The starting design was a 69-residue minibinder that lay with its second helix against a non-specific lipid-transfer protein from Poales. All structures and outcomes described here were computed, and none was tested by experiment.

Target sequence: MKSTSIAGILLLMMLWNVYMATEGVRAMSCGNVSLNLGTCMYYLAGIEPRPPFSCCDGVRHLKSLAVSTADRRLACHCMRVAVDRYTGLRNDLFKTLPDVCCASLSFSVDLEKCDEIP

Starting design: NEENRKAIEAFKKKKEEEFAEYLKKAEAALIGQGVSETNRVKILIMKQHEFYSALFYLQDEFDAMMAAQ

Backbone model:
């Protein structure tokens, strides 16, 4: 029974091509939040006093992706999951990260109140 | 289909259980090697980031494949 390996390979190749072709369009997802905030981890854990330049680039990218209320609430939820599951992440540093990166938001981020984000 | 969805959830649950045990052993090993607390936190936070990012992407890939059918 090997039909799934051929179909699986074709689907993976198709998914790879879609990722490479969609440079201008991206859906908000926890995978995308995680990708964009990856270099923020030492700062968000309180180990380093300032986020690196690449972390702030990711923050600005997420800000640009979060065009709808649903996008912003989903991003908040993804960060809440990280804080709840990872050992060592500081909730307060997530809240202040946009301002530290000079990417201020028109609303406050409270990971306890993701559904209240406009 | 439903069988594939249940298989993915079971796989994720099993991997989360294995990862929890891996983290405990990894921290104990780092302490035994004399690694500082600061460096242990750095190592462990990045391992957690890598693990959960992989689970997030696996779920994203599965959802995309289901929508394409």
């Amino acid at each position: 029974m090997k039909s799934t390996s051929i179909a699986g390979i074709l689907l993976l190749m198709m998914l790879w091509n879609v990722y490479m072709a969609t440079e201008g369009v991206r859906a908000m997802s926890c995978g995308n939040v995680s990708l964009n905030l990856g270099t923020c981890m030492y700062y968000l854990a309180g180990i380093e006093p300032r986020p690196p330049f690449s972390c702030c680039d990711g923050v600005r990218h997420l800000k640009s992706l979060a065009v709808s209320t649903a996008d912003r609430r989903l991003a908040c939820h993804c960060m809440r999951v990280a804080v709840d599951r990872y050992t060592g992440l500081r909730n307060d540093l997530f809240k202040t990260l946009p301002d530290v990166c000079c990417a201020s938001l028109s609303f406050s981020v409270d990971l306890e109140k993701c559904d209240e984000i406009p | 289909n439903e069988e594939n969805r249940k298989a993915i959830e079971a796989f994720k649950k099993k991997k989360e259980e294995e990862f929890a045990e891996y983290l405990k052993k990894a921290e104990a090993a780092l302490i035994g090697q004399g690694v500082s607390e600061t460096n242990r936190v750095k190592i462990l936070i990045m391992k957690q980031h890598e693990f959960y990012s992989a689970l997030f992407y696996l779920q994203d890939e599965f959802d995309a494949m289901m929508a394409a059918q």

At one end of the contact surface, binder V41 and K42 rested on target I47, and K42 formed a salt bridge with target E48. Binder I45 and M46 covered target M41 and Y42. In the middle, binder Q48, H49 and Y52 gathered around target Y86, while H49 and S53 hydrogen-bonded to target S34. Farther along, binder F56 lay against target C30, S34 and V81, and binder D60 hydrogen-bonded to target S29. From the binder's first helix, E16 paired with target R85.

The first candidate changed I to F at position 8 and S to T at position 53, and its predicted association with the target was strongly favored over that of the starting design. Position 8 had no lasting target contact before or after. T53 kept the hydrogen bond to target S34 and, with its extra methyl group, also packed against it. Binder H49 shifted its hydrogen bond to the backbone of target S34, and binder Y57 engaged target N32. Closer packing may have helped, as may an effect of F8 on the binder's own fold. Both changes were carried forward in the current lead.

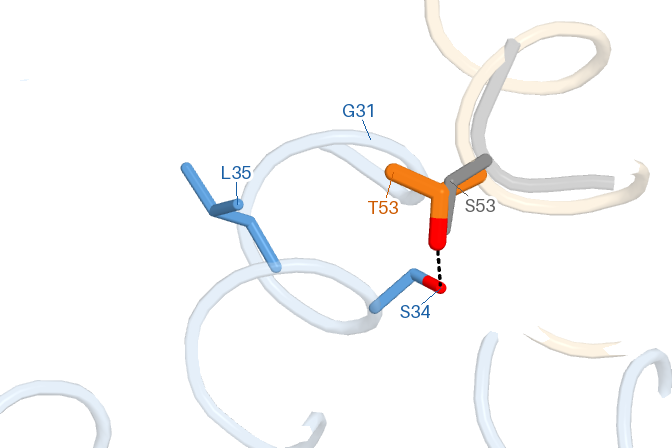
S to T at position 53 beside target G31, S34 and L35, with the old side chain gray, the new one orange and target residues blue. Each close-up shows one of several predicted models, with close polar atoms joined by dashes; the text follows the consensus of the predictions, so the two can differ.

With H to L at position 49 and Y to K at position 52, modelled engagement of the target waned sharply. H49 had bonded to the backbone of target S34 and touched target G38, M41 and Y86, while Y52 had lain against target R85 and Y86. The candidate could not be placed reliably. Leucine offers no side-chain hydrogen bond, and lysine would bring a positive charge near target R85, so either could have contributed.

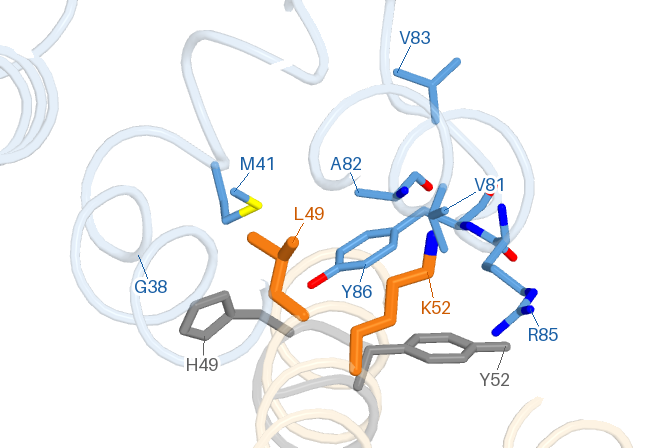
H to L at position 49 and Y to K at position 52, overlaid near target G38, M41, R85 and Y86.

Once H to F at position 49 and T to I at position 53 were introduced, the design became a much weaker binder in the prediction. No dependable binding arrangement emerged. Both original side chains had hydrogen-bonded to target S34, and neither replacement could, which suggested that this part of the target needed a polar partner.

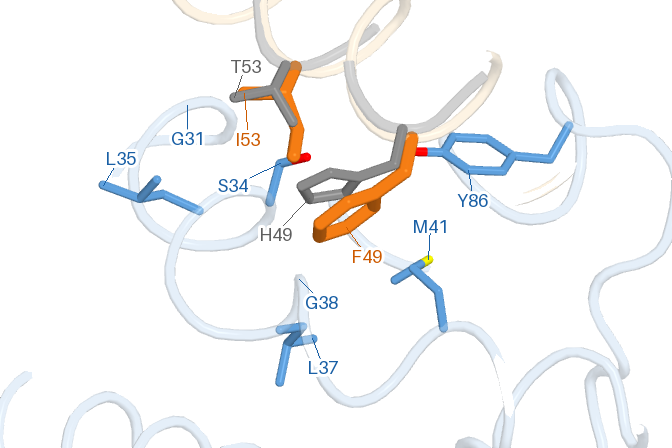
H to F at position 49 and T to I at position 53, overlaid near target S34, G38 and M41.

With I to L at position 45 and Q to E at position 48, the binder was expected to bind far less avidly. I45 had nestled among target M41, Y42, A45, Y86 and L89, and Q48 had bonded to the backbone of target T87. The new contacts were uncertain. Although both changes preserve size, leucine branches differently and glutamate trades an amide donor for a charge, either of which might have spoiled the fit.

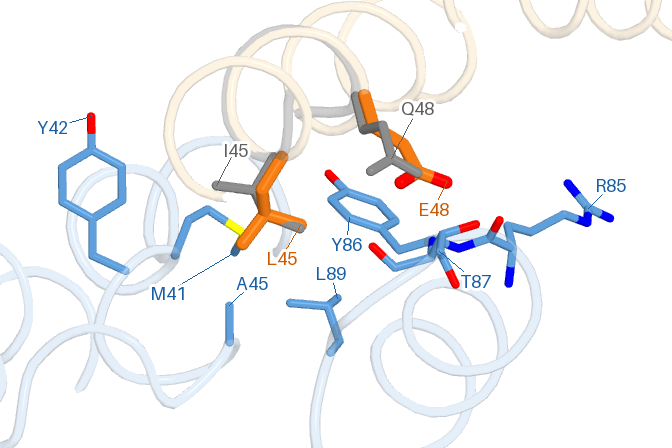
I to L at position 45 and Q to E at position 48, overlaid near target M41, Y42, Y86 and T87.

Changing Q to N at position 48 and Y to Q at position 52 made the candidate inferior to the current lead in predicted binding. The shorter N48 still touched target Y86 but no longer reached target T87. Q52 stayed against target R85 and Y86 and added a hydrogen bond to R85, but the salt bridge from binder E16 disappeared, as did some packing by binder V41 and I45. The new bond apparently did not offset these losses.

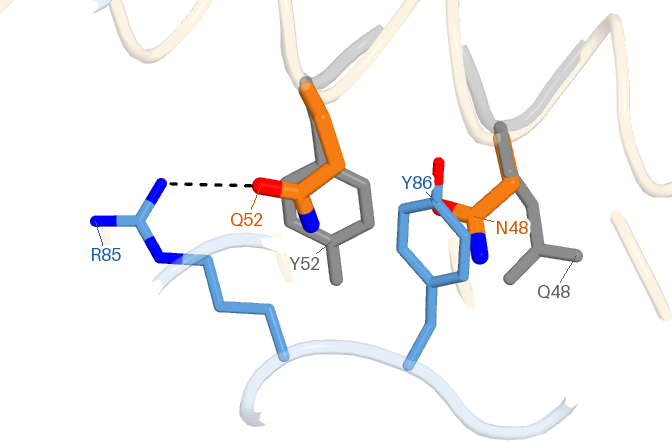
Q to N at position 48 and Y to Q at position 52, with target R85 and Y86.

For the binder carrying F to L at position 56, computed association was disfavored relative to the current lead. Phenylalanine had spanned target C30, S34 and V81, whereas leucine met target C30 and G31. Binder E16 lost its salt bridge, although new contacts appeared, including binder K15 with target W16. This single change suggested that the broad ring filled the site better than a smaller aliphatic group.

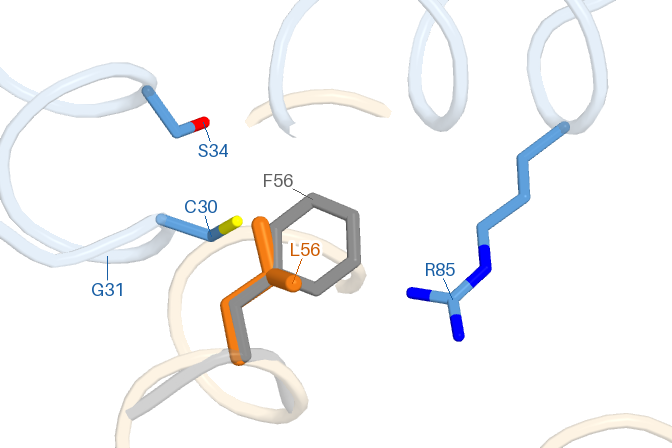
F to L at position 56, with target C30, G31, S34 and R85.

Predicted engagement fell steeply with I to L at position 45 and D to A at position 60. L45 retained target M41 and Y86 but gave up target Y42, A45 and L89. D60 had hydrogen-bonded to target S29 and the backbone of target G31, whereas alanine made no lasting contact. The E16 salt bridge to target R85 was also lost. Both ends of the interface seemed to loosen despite new hydrogen bonds elsewhere, and neither change could be singled out.

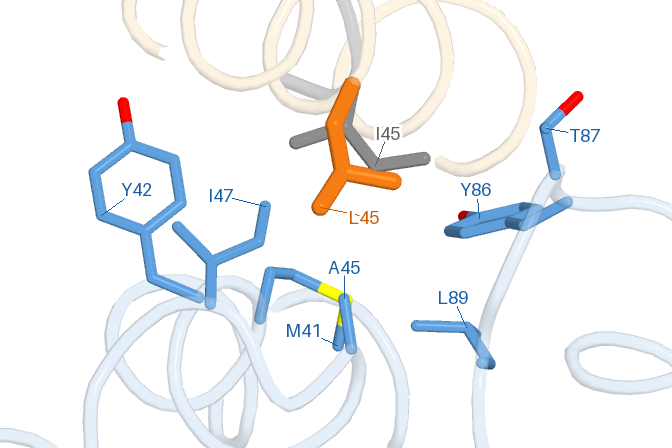
I to L at position 45, with target M41, Y42, A45, Y86 and L89.

After H to Q at position 49 was combined with F to L at position 56, the design became a far weaker predicted binder. It found no well-defined position on the target. Because L56 alone had cost less, Q49 probably added to the damage. Glutamine can form hydrogen bonds, but it lacks the ring that had rested on target G38, M41 and Y86.

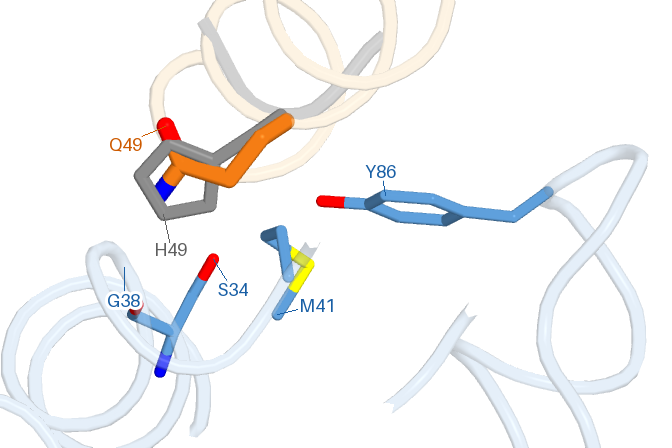
H to Q at position 49, overlaid near target S34, G38, M41 and Y86.

With Y to A at position 57 and D to M at position 60, the binder was predicted to hold the target much less avidly. Y57 had covered target G31, N32 and L35, with hydrogen bonds to G31 and N32. The candidate's placement was unresolved, but alanine would remove most of that surface, and methionine could not reproduce the aspartate's bonds to target S29 and G31.

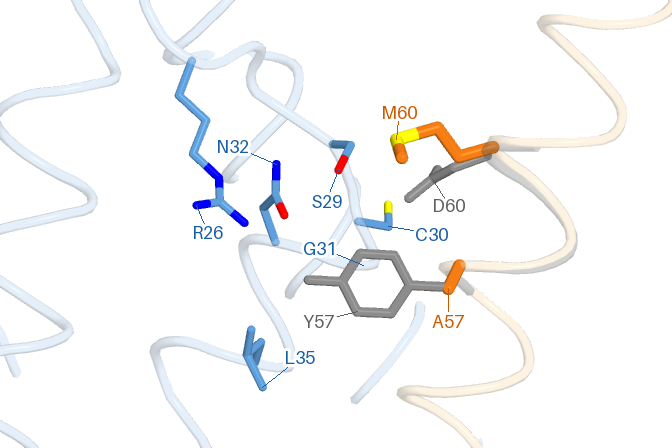
Y to A at position 57 and D to M at position 60, overlaid near target S29, G31, N32 and L35.

In terms of modelled binding, D to Y at position 60 left the candidate inferior to the current lead. Tyrosine leaned on target S29 without hydrogen-bonding to it or to target G31. New contacts from binder F11 and K15 to target W16 did not make up the difference. A small carboxylate is well suited to accepting hydrogen bonds where a helix begins, as one does here in the target, which may explain the preference.

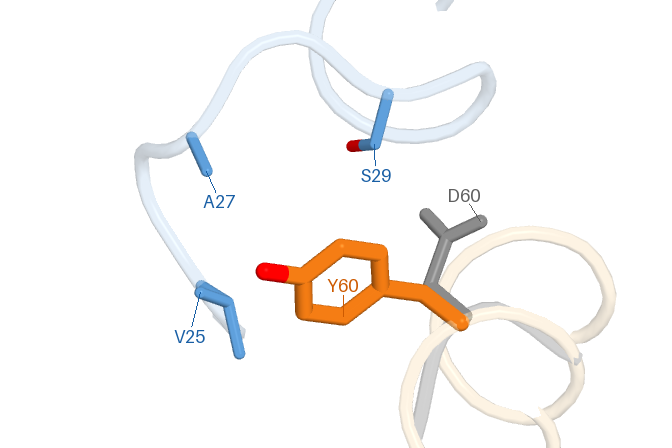
D to Y at position 60, with target V25, A27 and S29.

For the candidate with K to Y at position 42 and D to T at position 60, predicted association was heavily disfavored. Binder K42 had lain along target Y42 and I47 while pairing with target E48. No trustworthy complex was obtained. Tyrosine cannot form that salt bridge, and threonine may not have reached the aspartate's partners, so both changes were plausible causes.

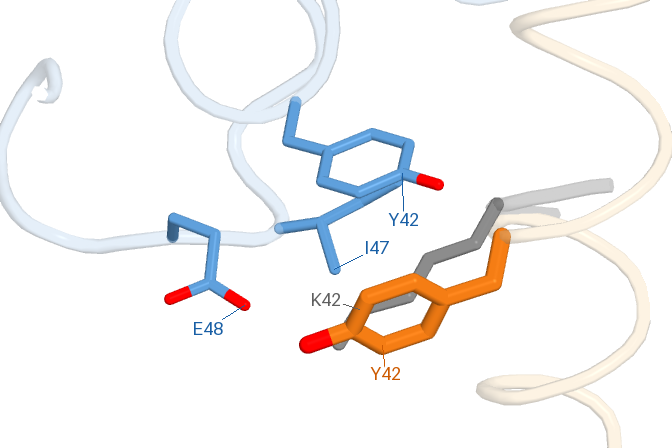
K to Y at binder position 42, overlaid near target Y42, I47 and E48.

Computed engagement dropped markedly with F to M at position 56 and D to K at position 60. The binding geometry was again uncertain. Methionine would replace the ring on target C30 and V81 with a flexible chain, and lysine would put a long, positively charged donor where a short acceptor had met target S29 and G31. The result agreed with the earlier single changes at these positions.

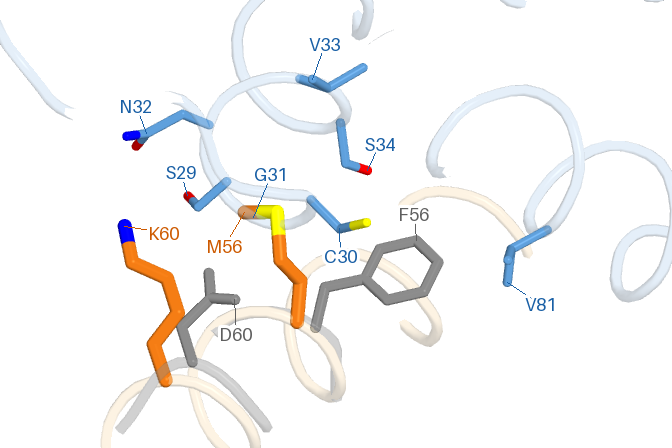
F to M at position 56 and D to K at position 60, overlaid near target S29, C30, G31 and V81.

Once Y to N at position 57 was introduced, predicted binding was neither appreciably tighter nor weaker. Asparagine only grazed target G31, giving up the tyrosine's hydrogen bonds and its packing on target N32 and L35, while binder T53 picked up contact with L35. The tyrosine's extensive contacts therefore appeared dispensable. The current lead was retained.

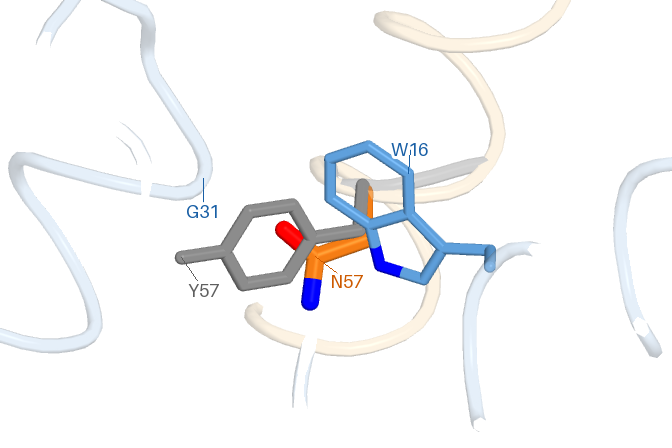
Y to N at position 57, with target W16 and G31.

With I to W at position 45 and T to L at position 53, the binder was expected to bind far less avidly. Its position on the target could not be established. Tryptophan may have been too bulky for the hollow between target M41, Y42, A45, Y86 and L89, and leucine lacked the hydroxyl that had bonded to target S34.

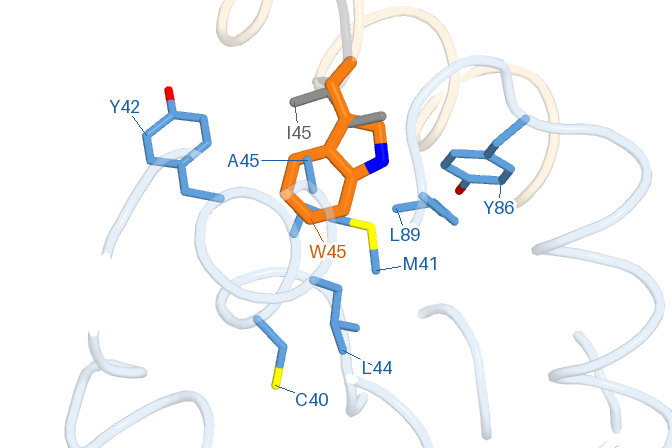
I to W at position 45, overlaid near target M41, Y42, A45, Y86 and L89.

Changing T to D at position 53 and F to T at position 56 made the binder greatly inferior to the current lead in computed binding. No convincing arrangement was found. Aspartate would place a charge where threonine had packed closely on target S34, and T56 was probably too small to bridge target C30 and V81.

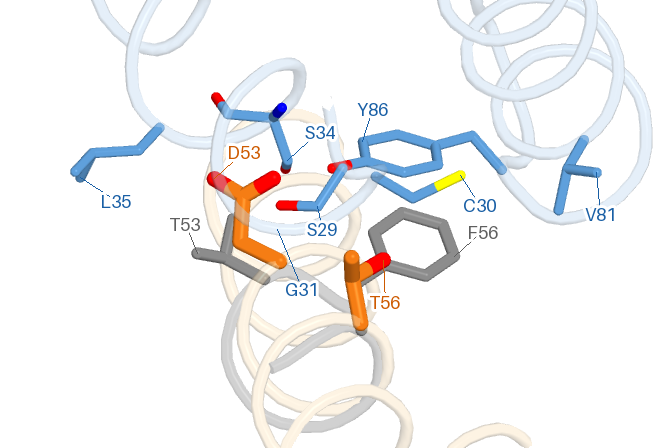
T to D at position 53 and F to T at position 56, overlaid near target C30, S34 and V81.

For the binder carrying H to Y at position 49 and Y to L at position 57, predicted association was favored over the current lead. Y49 preserved the hydrogen bond to the backbone of target S34 and lay on target S34, G38 and M41, though no longer on Y86. L57 made nonpolar contact with target G31 and L35. Binder T53 also reached L35, while binder I45 lost touch with target M41. Better packing along this target helix was a possible reason, and both changes passed into the current lead.

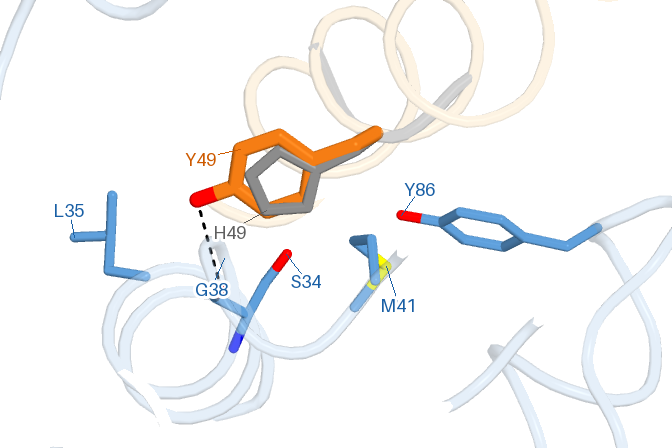
H to Y at position 49, with target S34, L35, G38, M41 and Y86.

Modelled engagement persisted essentially unchanged with Y back to H at position 49 and E to Q at position 61. Histidine kept the backbone bond to target S34 and regained target Y86, and binder I45 returned to target M41. Position 61 had no persistent target contact in either form. Histidine and tyrosine thus seemed comparable, hinting that L57 had supplied the preceding gain, although the accompanying Q61 left this unproven. Neither change was kept.

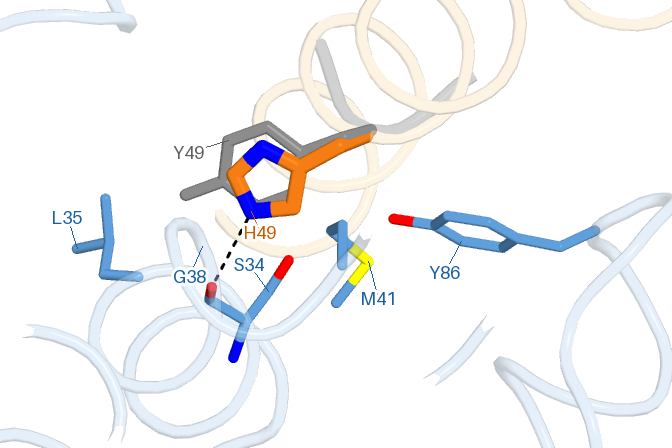
Y to H at position 49, with target S34, L35, G38, M41 and Y86.

Once V to R at position 41 was introduced, the design became a tighter binder in the prediction. Valine had touched only target I47. Arginine maintained that contact and added a hydrogen bond to the backbone of target A45, and binder I45 again packed against target M41. Its long aliphatic stem and polar tip probably suited an edge where a nonpolar side chain adjoins accessible backbone. The change joined the current lead.

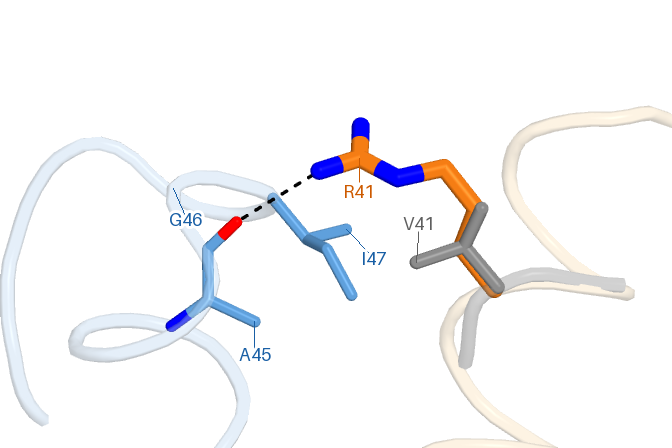
V to R at position 41, with target A45, G46 and I47.

With Q to H at position 48 and F to D at position 56, the binder was predicted to bind much less avidly. H48 touched target Y86 but lost the packing and backbone bond at target T87. D56 stayed on target C30, left target V81 and formed a salt bridge with target R85. Meanwhile, binder E16 lost its own bridge to R85, and binder T53 lost its bond to target S34. The new ion pair seemed merely to replace an existing one, at the expense of aromatic packing.

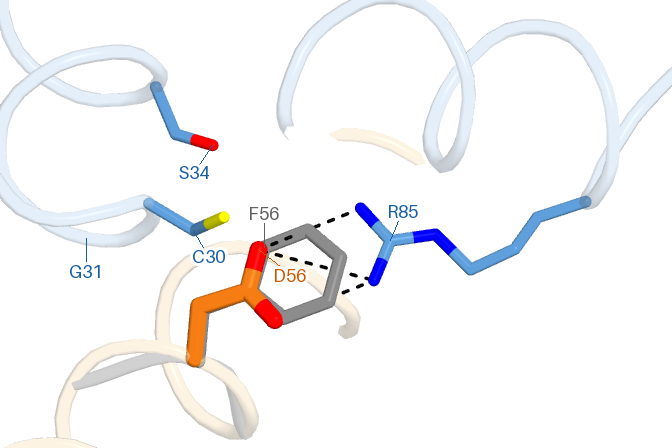
F to D at position 56, with target C30, G31, S34 and R85.

The best design overall was the candidate that introduced R41, which also carried F8, Y49, T53 and L57. It ranked far above the starting design in predicted binding, and its interface was modelled with confidence.

Final design: NEENRKAFEAFKKKKEEEFAEYLKKAEAALIGQGVSETNRRKILIMKQYEFYTALFLLQDEFDAMMAAQ

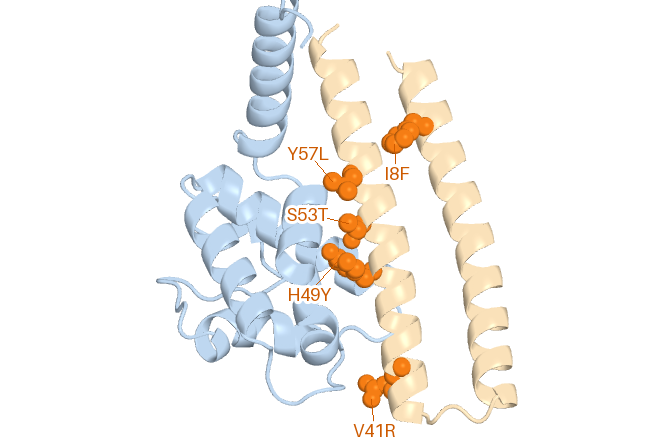
The final complex, with the target pale blue, the binder pale orange and side chains that differ from the start as orange spheres.

Taken together, the predictions favored a helix with a closely fitted, largely nonpolar face and polar anchors at both ends. Single changes supported arginine at binder position 41, reaching the backbone of target A45, phenylalanine at 56, against target C30 and V81, and aspartate at 60, bonding to target S29 and G31. Paired changes pointed less firmly to isoleucine at 45, glutamine at 48 for the backbone of target T87, a hydrogen-bonding ring such as histidine or tyrosine at 49, tyrosine at 52, and threonine at 53 beside target S34. The best design also kept binder E16 and K42 opposite target R85 and E48, and binder M46 on target M41 and Y42, although positions 16 and 46 were never varied. Position 57 was more tolerant, with leucine a good match for target L35. The predictions argued against shrinking or charging position 56 and against replacing D60. They also disfavored combinations that reshaped position 45 or removed the hydrogen bonds at 48, 49 and 53, even when the changes looked conservative.